# Designing a minibinder against a DUF523 domain-containing protein

The target was a DUF523 domain-containing protein from unclassified Candidatus Bathyarchaeota.

Target sequence: MIQDKRSRKIVVVAHCILNQNSRVLGIAYYPGMIKEIVDVLRKCEVGVVQMPCPELTYAGLLRGIQTKEQYDTPAFRRYCRQIASGIADQVQEYSRNGFKVLAVLGVDGSPTCGVDETSPGILIEELQSKLKERKVAVPMKGVRHKYASQDAAWLEKILA

Starting binder sequence: NREEELRRMLEQFAANIARDIAFFRELVARHRSLRPEAERFLRRLERLQRRFNRAYRQGDYERAIEYYLREQRYFLSSYREVRRRIRRQQ

All structures and effects on binding described here were predicted by computer, and none was measured at the bench.

1. The first swap was R73D, in the binder's third helix, where the arginine had only grazed target G26. Predicted affinity was essentially unchanged, and the starting binder remained the working design. The aspartate formed a hydrogen bond to target Y29, and binder N16, L69 and Q72 picked up packing contacts. However, binder D20 lost its hydrogen bond to target Q70, and binder F75 came away from target I65. The gains and losses may have offset each other.

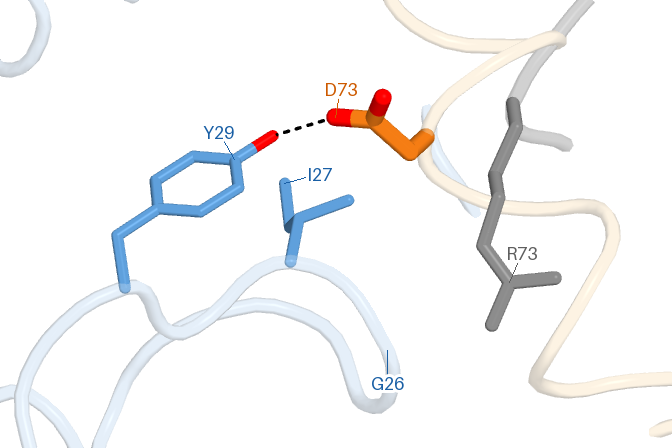
R73D beside target G26, I27 and Y29, with the old side chain in gray, the new one in orange and the target's residues in blue. In every panel, a dashed line is a polar contact in that particular model; the text goes by what most predictions agree on, which may be fewer bonds.

2. This round combined F23N in the first helix with Y68F in the third. Binder F23 had lain against target E69 and Q70, while Y68 had brushed target R63 and G64. The modelled interface deteriorated sharply, and the pair was discarded. No reliable bound arrangement emerged, so there were no new contacts to examine. Replacing a broad ring with a small amide could have removed useful packing, but that effect could not be separated from the loss of the tyrosine hydroxyl.

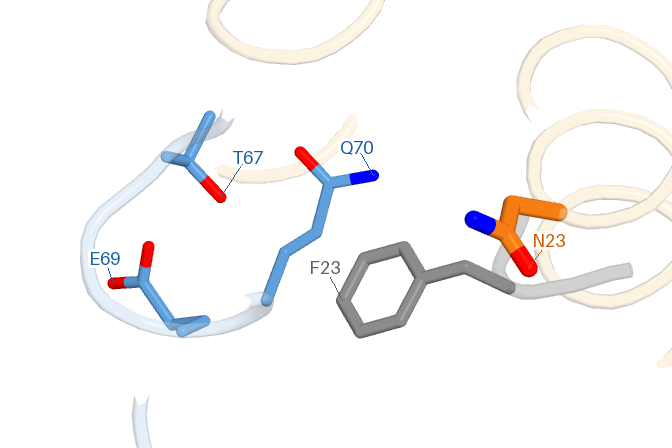
The F23N swap, shown with target T67, E69 and Q70.

3. R73M and R87Q each replaced an arginine in the third helix, the former at the edge of target G26 and the latter resting on target S119. Predicted affinity held level, and neither swap was kept. The methionine packed against target I27, and the glutamine made a hydrogen bond to S119. Both contacts were chemically reasonable, but they may have been too peripheral to matter much.

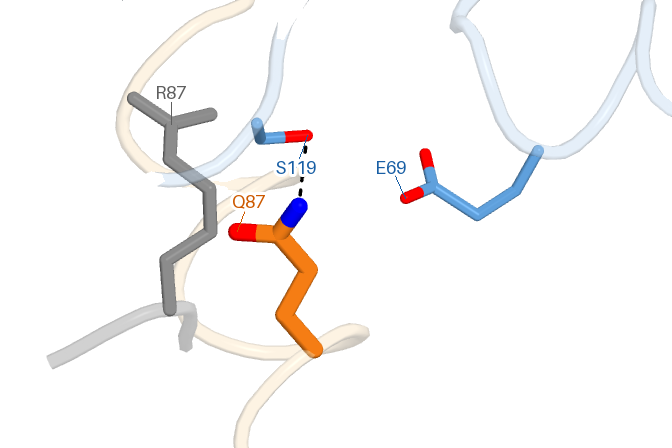
R87Q with target E69 and S119, the old binder superimposed on the new pose.

4. R83I put a branched hydrophobic residue late in the third helix, where the arginine had skimmed target K68, E69, G109, S110 and S119. The modelled interface was neither better nor worse, so the working design stood. The isoleucine settled against target T67, while binder Y79 lost its own packing on that threonine. One contact had apparently substituted for another.

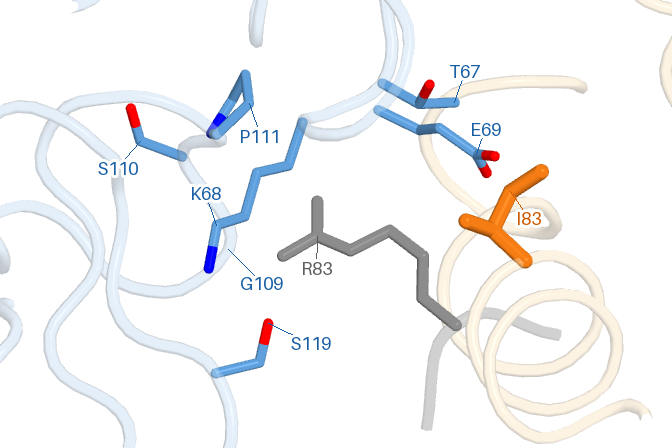
R83I, shown with target T67, K68, E69, G109, S110, P111 and S119.

5. M9W enlarged a residue in the first helix that had packed on target L62. There was no appreciable change in predicted affinity, and the methionine stayed. The tryptophan reached both L62 and L25 of the target, while binder N16 gained packing on target G64 and binder L69 on target L25. The two leucines evidently offered room for a large ring, though the contacts did not explain why the extra coverage brought no benefit.

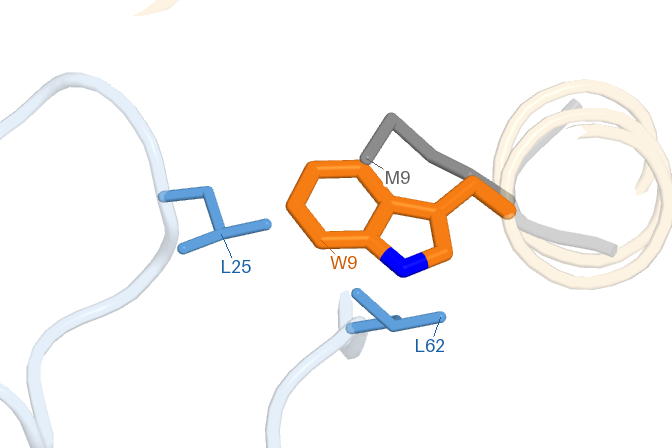
M9W alongside target L25 and L62.

6. Y68F was paired with Q72H, one turn further along the third helix. The tyrosine had made glancing contact with target R63 and G64, and the glutamine had packed on target I65. Predicted affinity decreased, and both swaps were dropped. The model could not place this variant on the target with confidence. A rigid imidazole may have fitted beside the target loop less well than a flexible amide. Yet Y68F was common to this round and round 2, and it could have contributed to both losses.

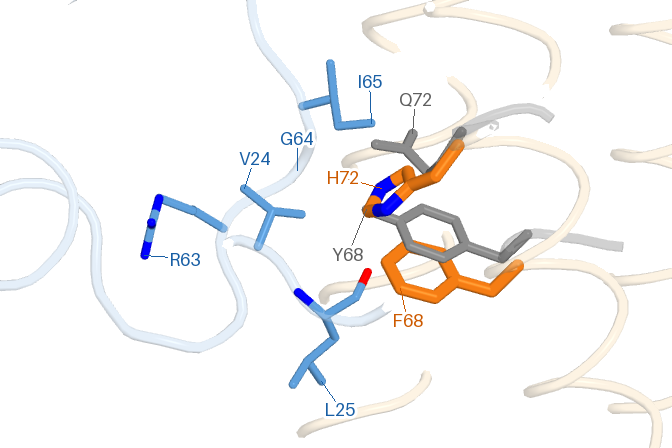
Q72H and Y68F, shown with target V24, L25, R63, G64 and I65.

7. Y68N and Y79S exchanged two third-helix tyrosines for small polar residues. Y68 had sat at the fringe of target R63 and G64, and Y79 had rested on target T67. The modelled interface came out about even, leaving the working design as it was. N68 made no lasting contact, and S79 scarcely reached T67. Binder R83 moved onto that threonine and binder N16 and Q72 onto target G64, while binder D20 lost its bond to target Q70 and binder F75 its packing on target I65. Neither ring seemed indispensable, perhaps because neighbours could compensate.

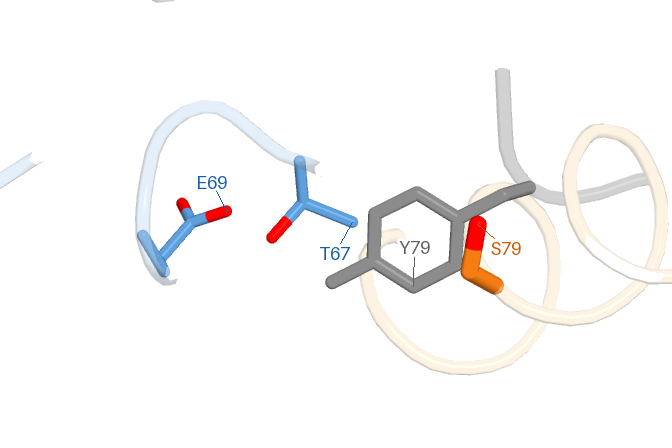
Y79S next to target T67 and E69.

8. F13E introduced a negative charge into the first helix, in place of a ring that had lightly touched target L25 and L62. Predicted affinity decreased steeply, and the swap was rejected. No dependable pose was found for the variant. A carboxylate is costly to shield from water beside two leucines, and the phenylalanine may also have helped hold the binder's helices together. On either reading, its slight contact with the target had understated its importance.

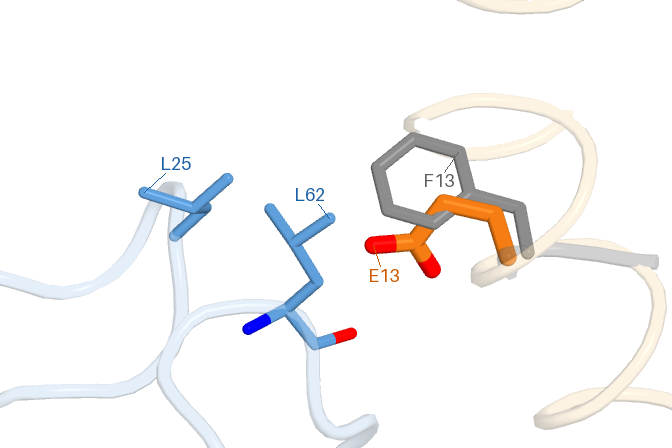
F13E with target L25 and L62, the variant superimposed on the earlier design's pose.

9. Y79Q, made alone, replaced the third-helix ring that lay on target T67. It left predicted affinity where it had been and was not carried forward. The glutamine still packed on T67, and binder R83 joined it there while forming a salt bridge with target E69. Together with round 7, this suggested that position 79 could accept polar side chains of different sizes.

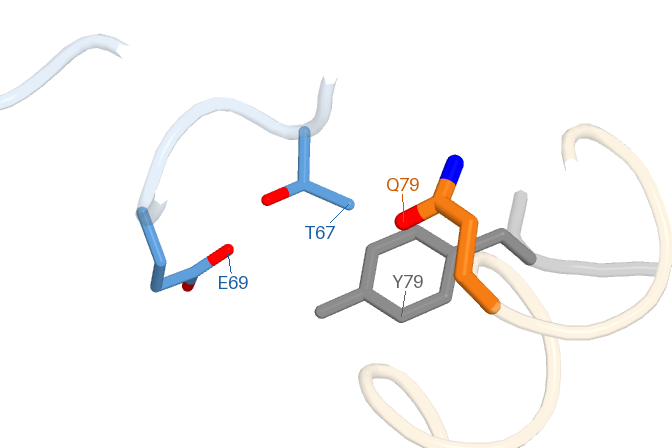
Y79Q, shown with target T67 and E69.

10. S33G altered a binder loop residue with no stable target contact, and R73F replaced the third-helix arginine that grazed target G26. The modelled interface improved, and this variant became the working design. F73 packed against target I27, while G33 stayed clear of the target. Binder R30 gained a salt bridge to target E69 and binder N16 packed on target G64, although the bond from binder D20 to target Q70 and the packing of binder F75 on target I65 were lost. The ring may have suited the hydrophobic I27, but methionine had reached the same residue in round 3 without benefit. Glycine might instead have eased the turn after the first helix, so neither swap could be credited alone.

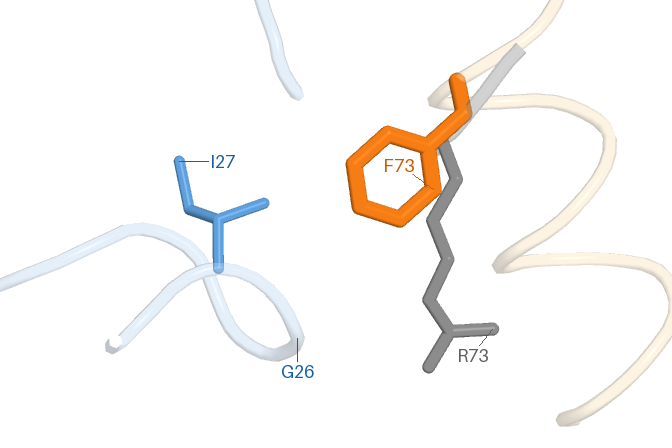
R73F beside target G26 and I27.

11. F13P in the first helix was combined with R80E in the third. In the working design, F13 packed on target L25, and R80 just reached target G109. A decrease in predicted affinity followed, and the pair was set aside. Neither new residue kept a steady contact with the target. Proline removed the ring and, lacking a backbone amide hydrogen, probably disturbed the helix. That fitted the sensitivity of position 13 in round 8, though the charge reversal at position 80 may have played a part.

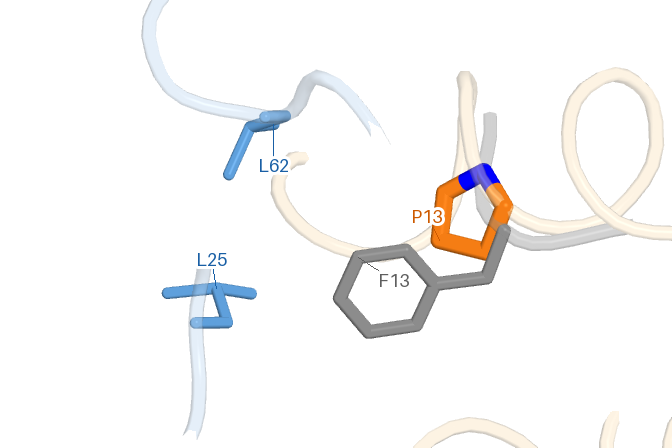
F13P, shown with target L25 and L62.

12. R83K and I86Q lay near the end of the third helix, where neither old residue had a persistent target contact in the working design. Predicted affinity increased, and both swaps were carried forward. The new residues also stayed off the target, so the contacts offered no explanation. An indirect effect on the helix or its exposed surface was possible, but it could not be assigned to either swap.

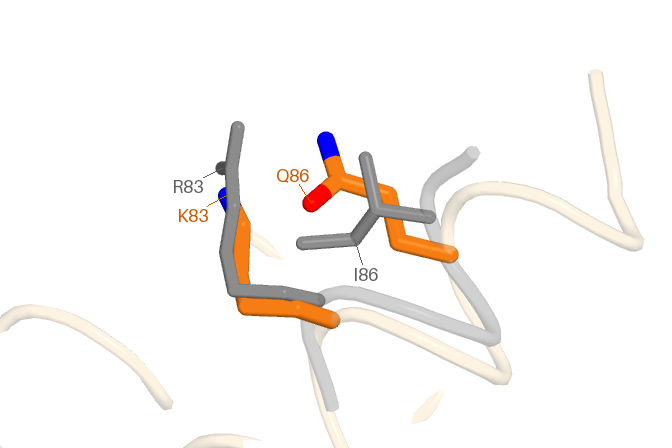
R83K and I86Q, with no target residue near enough to be drawn.

13. D20N turned a first-helix carboxylate into an amide of nearly the same size. By this stage the aspartate made only faint contact with target I65. The modelled interface improved, and the swap entered the working design. N20 formed hydrogen bonds to the backbone of I65 and to target Q70, while binder Q72 gained packing on I65 and binder F75 on target T67. Unlike aspartate, asparagine can donate hydrogen bonds as well as accept them, and it carries no charge to bury. It probably matched this polar stretch better and helped seat the neighbouring residues.

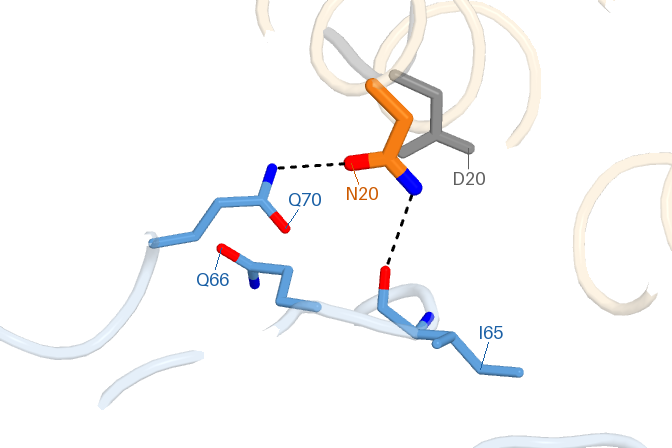
D20N with target I65, Q66 and Q70.

14. F75L substituted a smaller, aliphatic side chain for the third-helix ring packed on target T67. The result was a large decrease in predicted affinity, and the phenylalanine was retained. The leucine only brushed target I65, and binder F23 took up packing on T67. Hydrophobic character alone was apparently insufficient here; the reach and flat face of the ring seemed to matter.

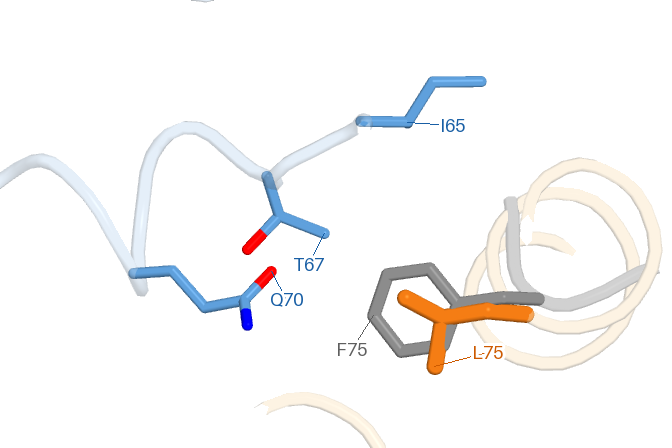
F75L, shown with target I65, T67 and Q70.

15. R30S in the first helix accompanied F75V in the third. The arginine had formed a salt bridge with target E69, and the phenylalanine had rested on target T67. The modelled interface deteriorated markedly, so neither swap was adopted. S30 had no steady contact, and V75 made only marginal contact with target I65. Binder R19 lost its packing on target Q66, while binder Q72 gained some on target G64. Given round 14, shrinking position 75 was a likely cause, though the broken salt bridge may have added to the loss.

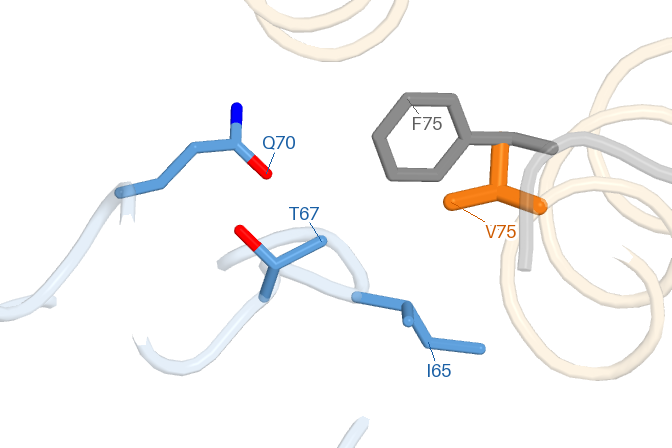
F75V, shown with target I65, T67 and Q70.

16. R30K kept the positive charge of the first-helix residue that paired with target E69. Predicted affinity barely moved, and the working design kept its arginine. K30 made no sustained contact with the target, but binder K83 formed a salt bridge with E69 instead. The glutamate could apparently be met from either helix, which may have made the swap tolerable.

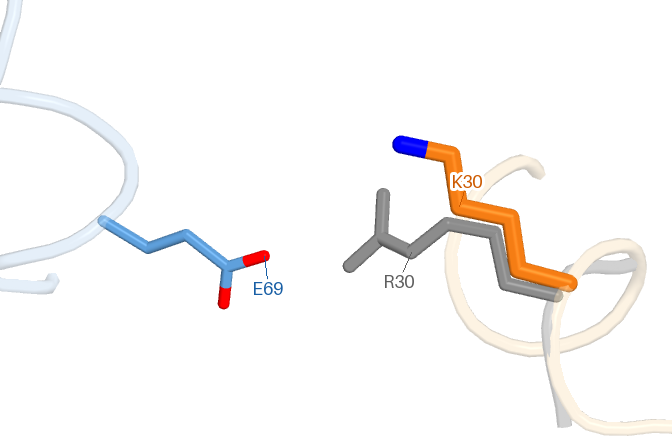
R30K near target E69.

The best design overall was the one reached in round 13, carrying D20N, S33G, R73F, R83K and I86Q. Its predicted affinity was far higher than that of the starting binder, and its interface was modelled with confidence.

Final binder sequence: NREEELRRMLEQFAANIARNIAFFRELVARHRGLRPEAERFLRRLERLQRRFNRAYRQGDYERAIEYYLREQFYFLSSYREVKRRQRRQQ

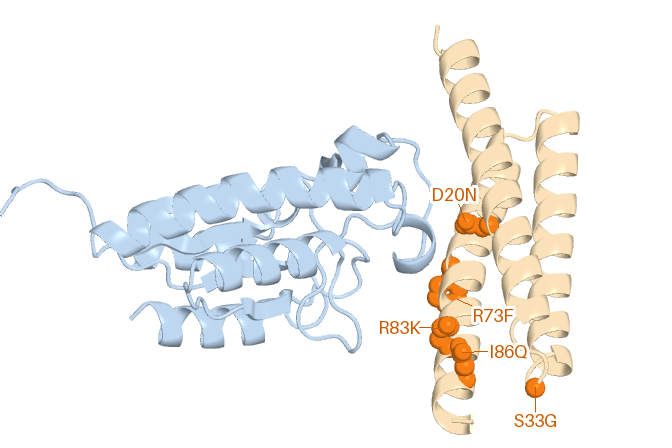
The whole final complex, with the target in pale blue, the binder in pale orange and the side chains that differ from the start as orange spheres.

The predictions favored a binder whose first and third helices together gripped the target from L62 to Q70. At one end, binder M9 and Q12 packed on target L62, and binder F13 on target L25. In the middle, amide side chains supplied hydrogen bonds: binder N16 to the backbone of target L62, N20 and Q72 to the backbone of target I65, and N20 also to target Q70. Binder L76 and R19 added packing on target I65 and Q66, respectively. At the other end, binder F75 and Y79 covered target T67, binder F23 lay on target E69 and Q70, and E69 received a salt bridge from binder R30 and a hydrogen bond from Y79.

The clearest predicted preferences were for a neutral amide over an acid at binder position 20, phenylalanine over smaller aliphatic residues at 75, and phenylalanine over a negative charge at 13. A positive partner for target E69 seemed worth keeping, whereas binder positions 9, 73, 79 and 83 tolerated varied chemistry. S33G with R73F, and R83K with I86Q, were favored only as pairs, since none was tried alone. F13P, F23N, R30S, Y68F, Q72H and R80E all warranted caution, though each appeared only in combination. Added contacts at the margins often left predicted affinity unchanged, so the models gave more reason to preserve the key rings and match the target loop's backbone than simply to enlarge the interface.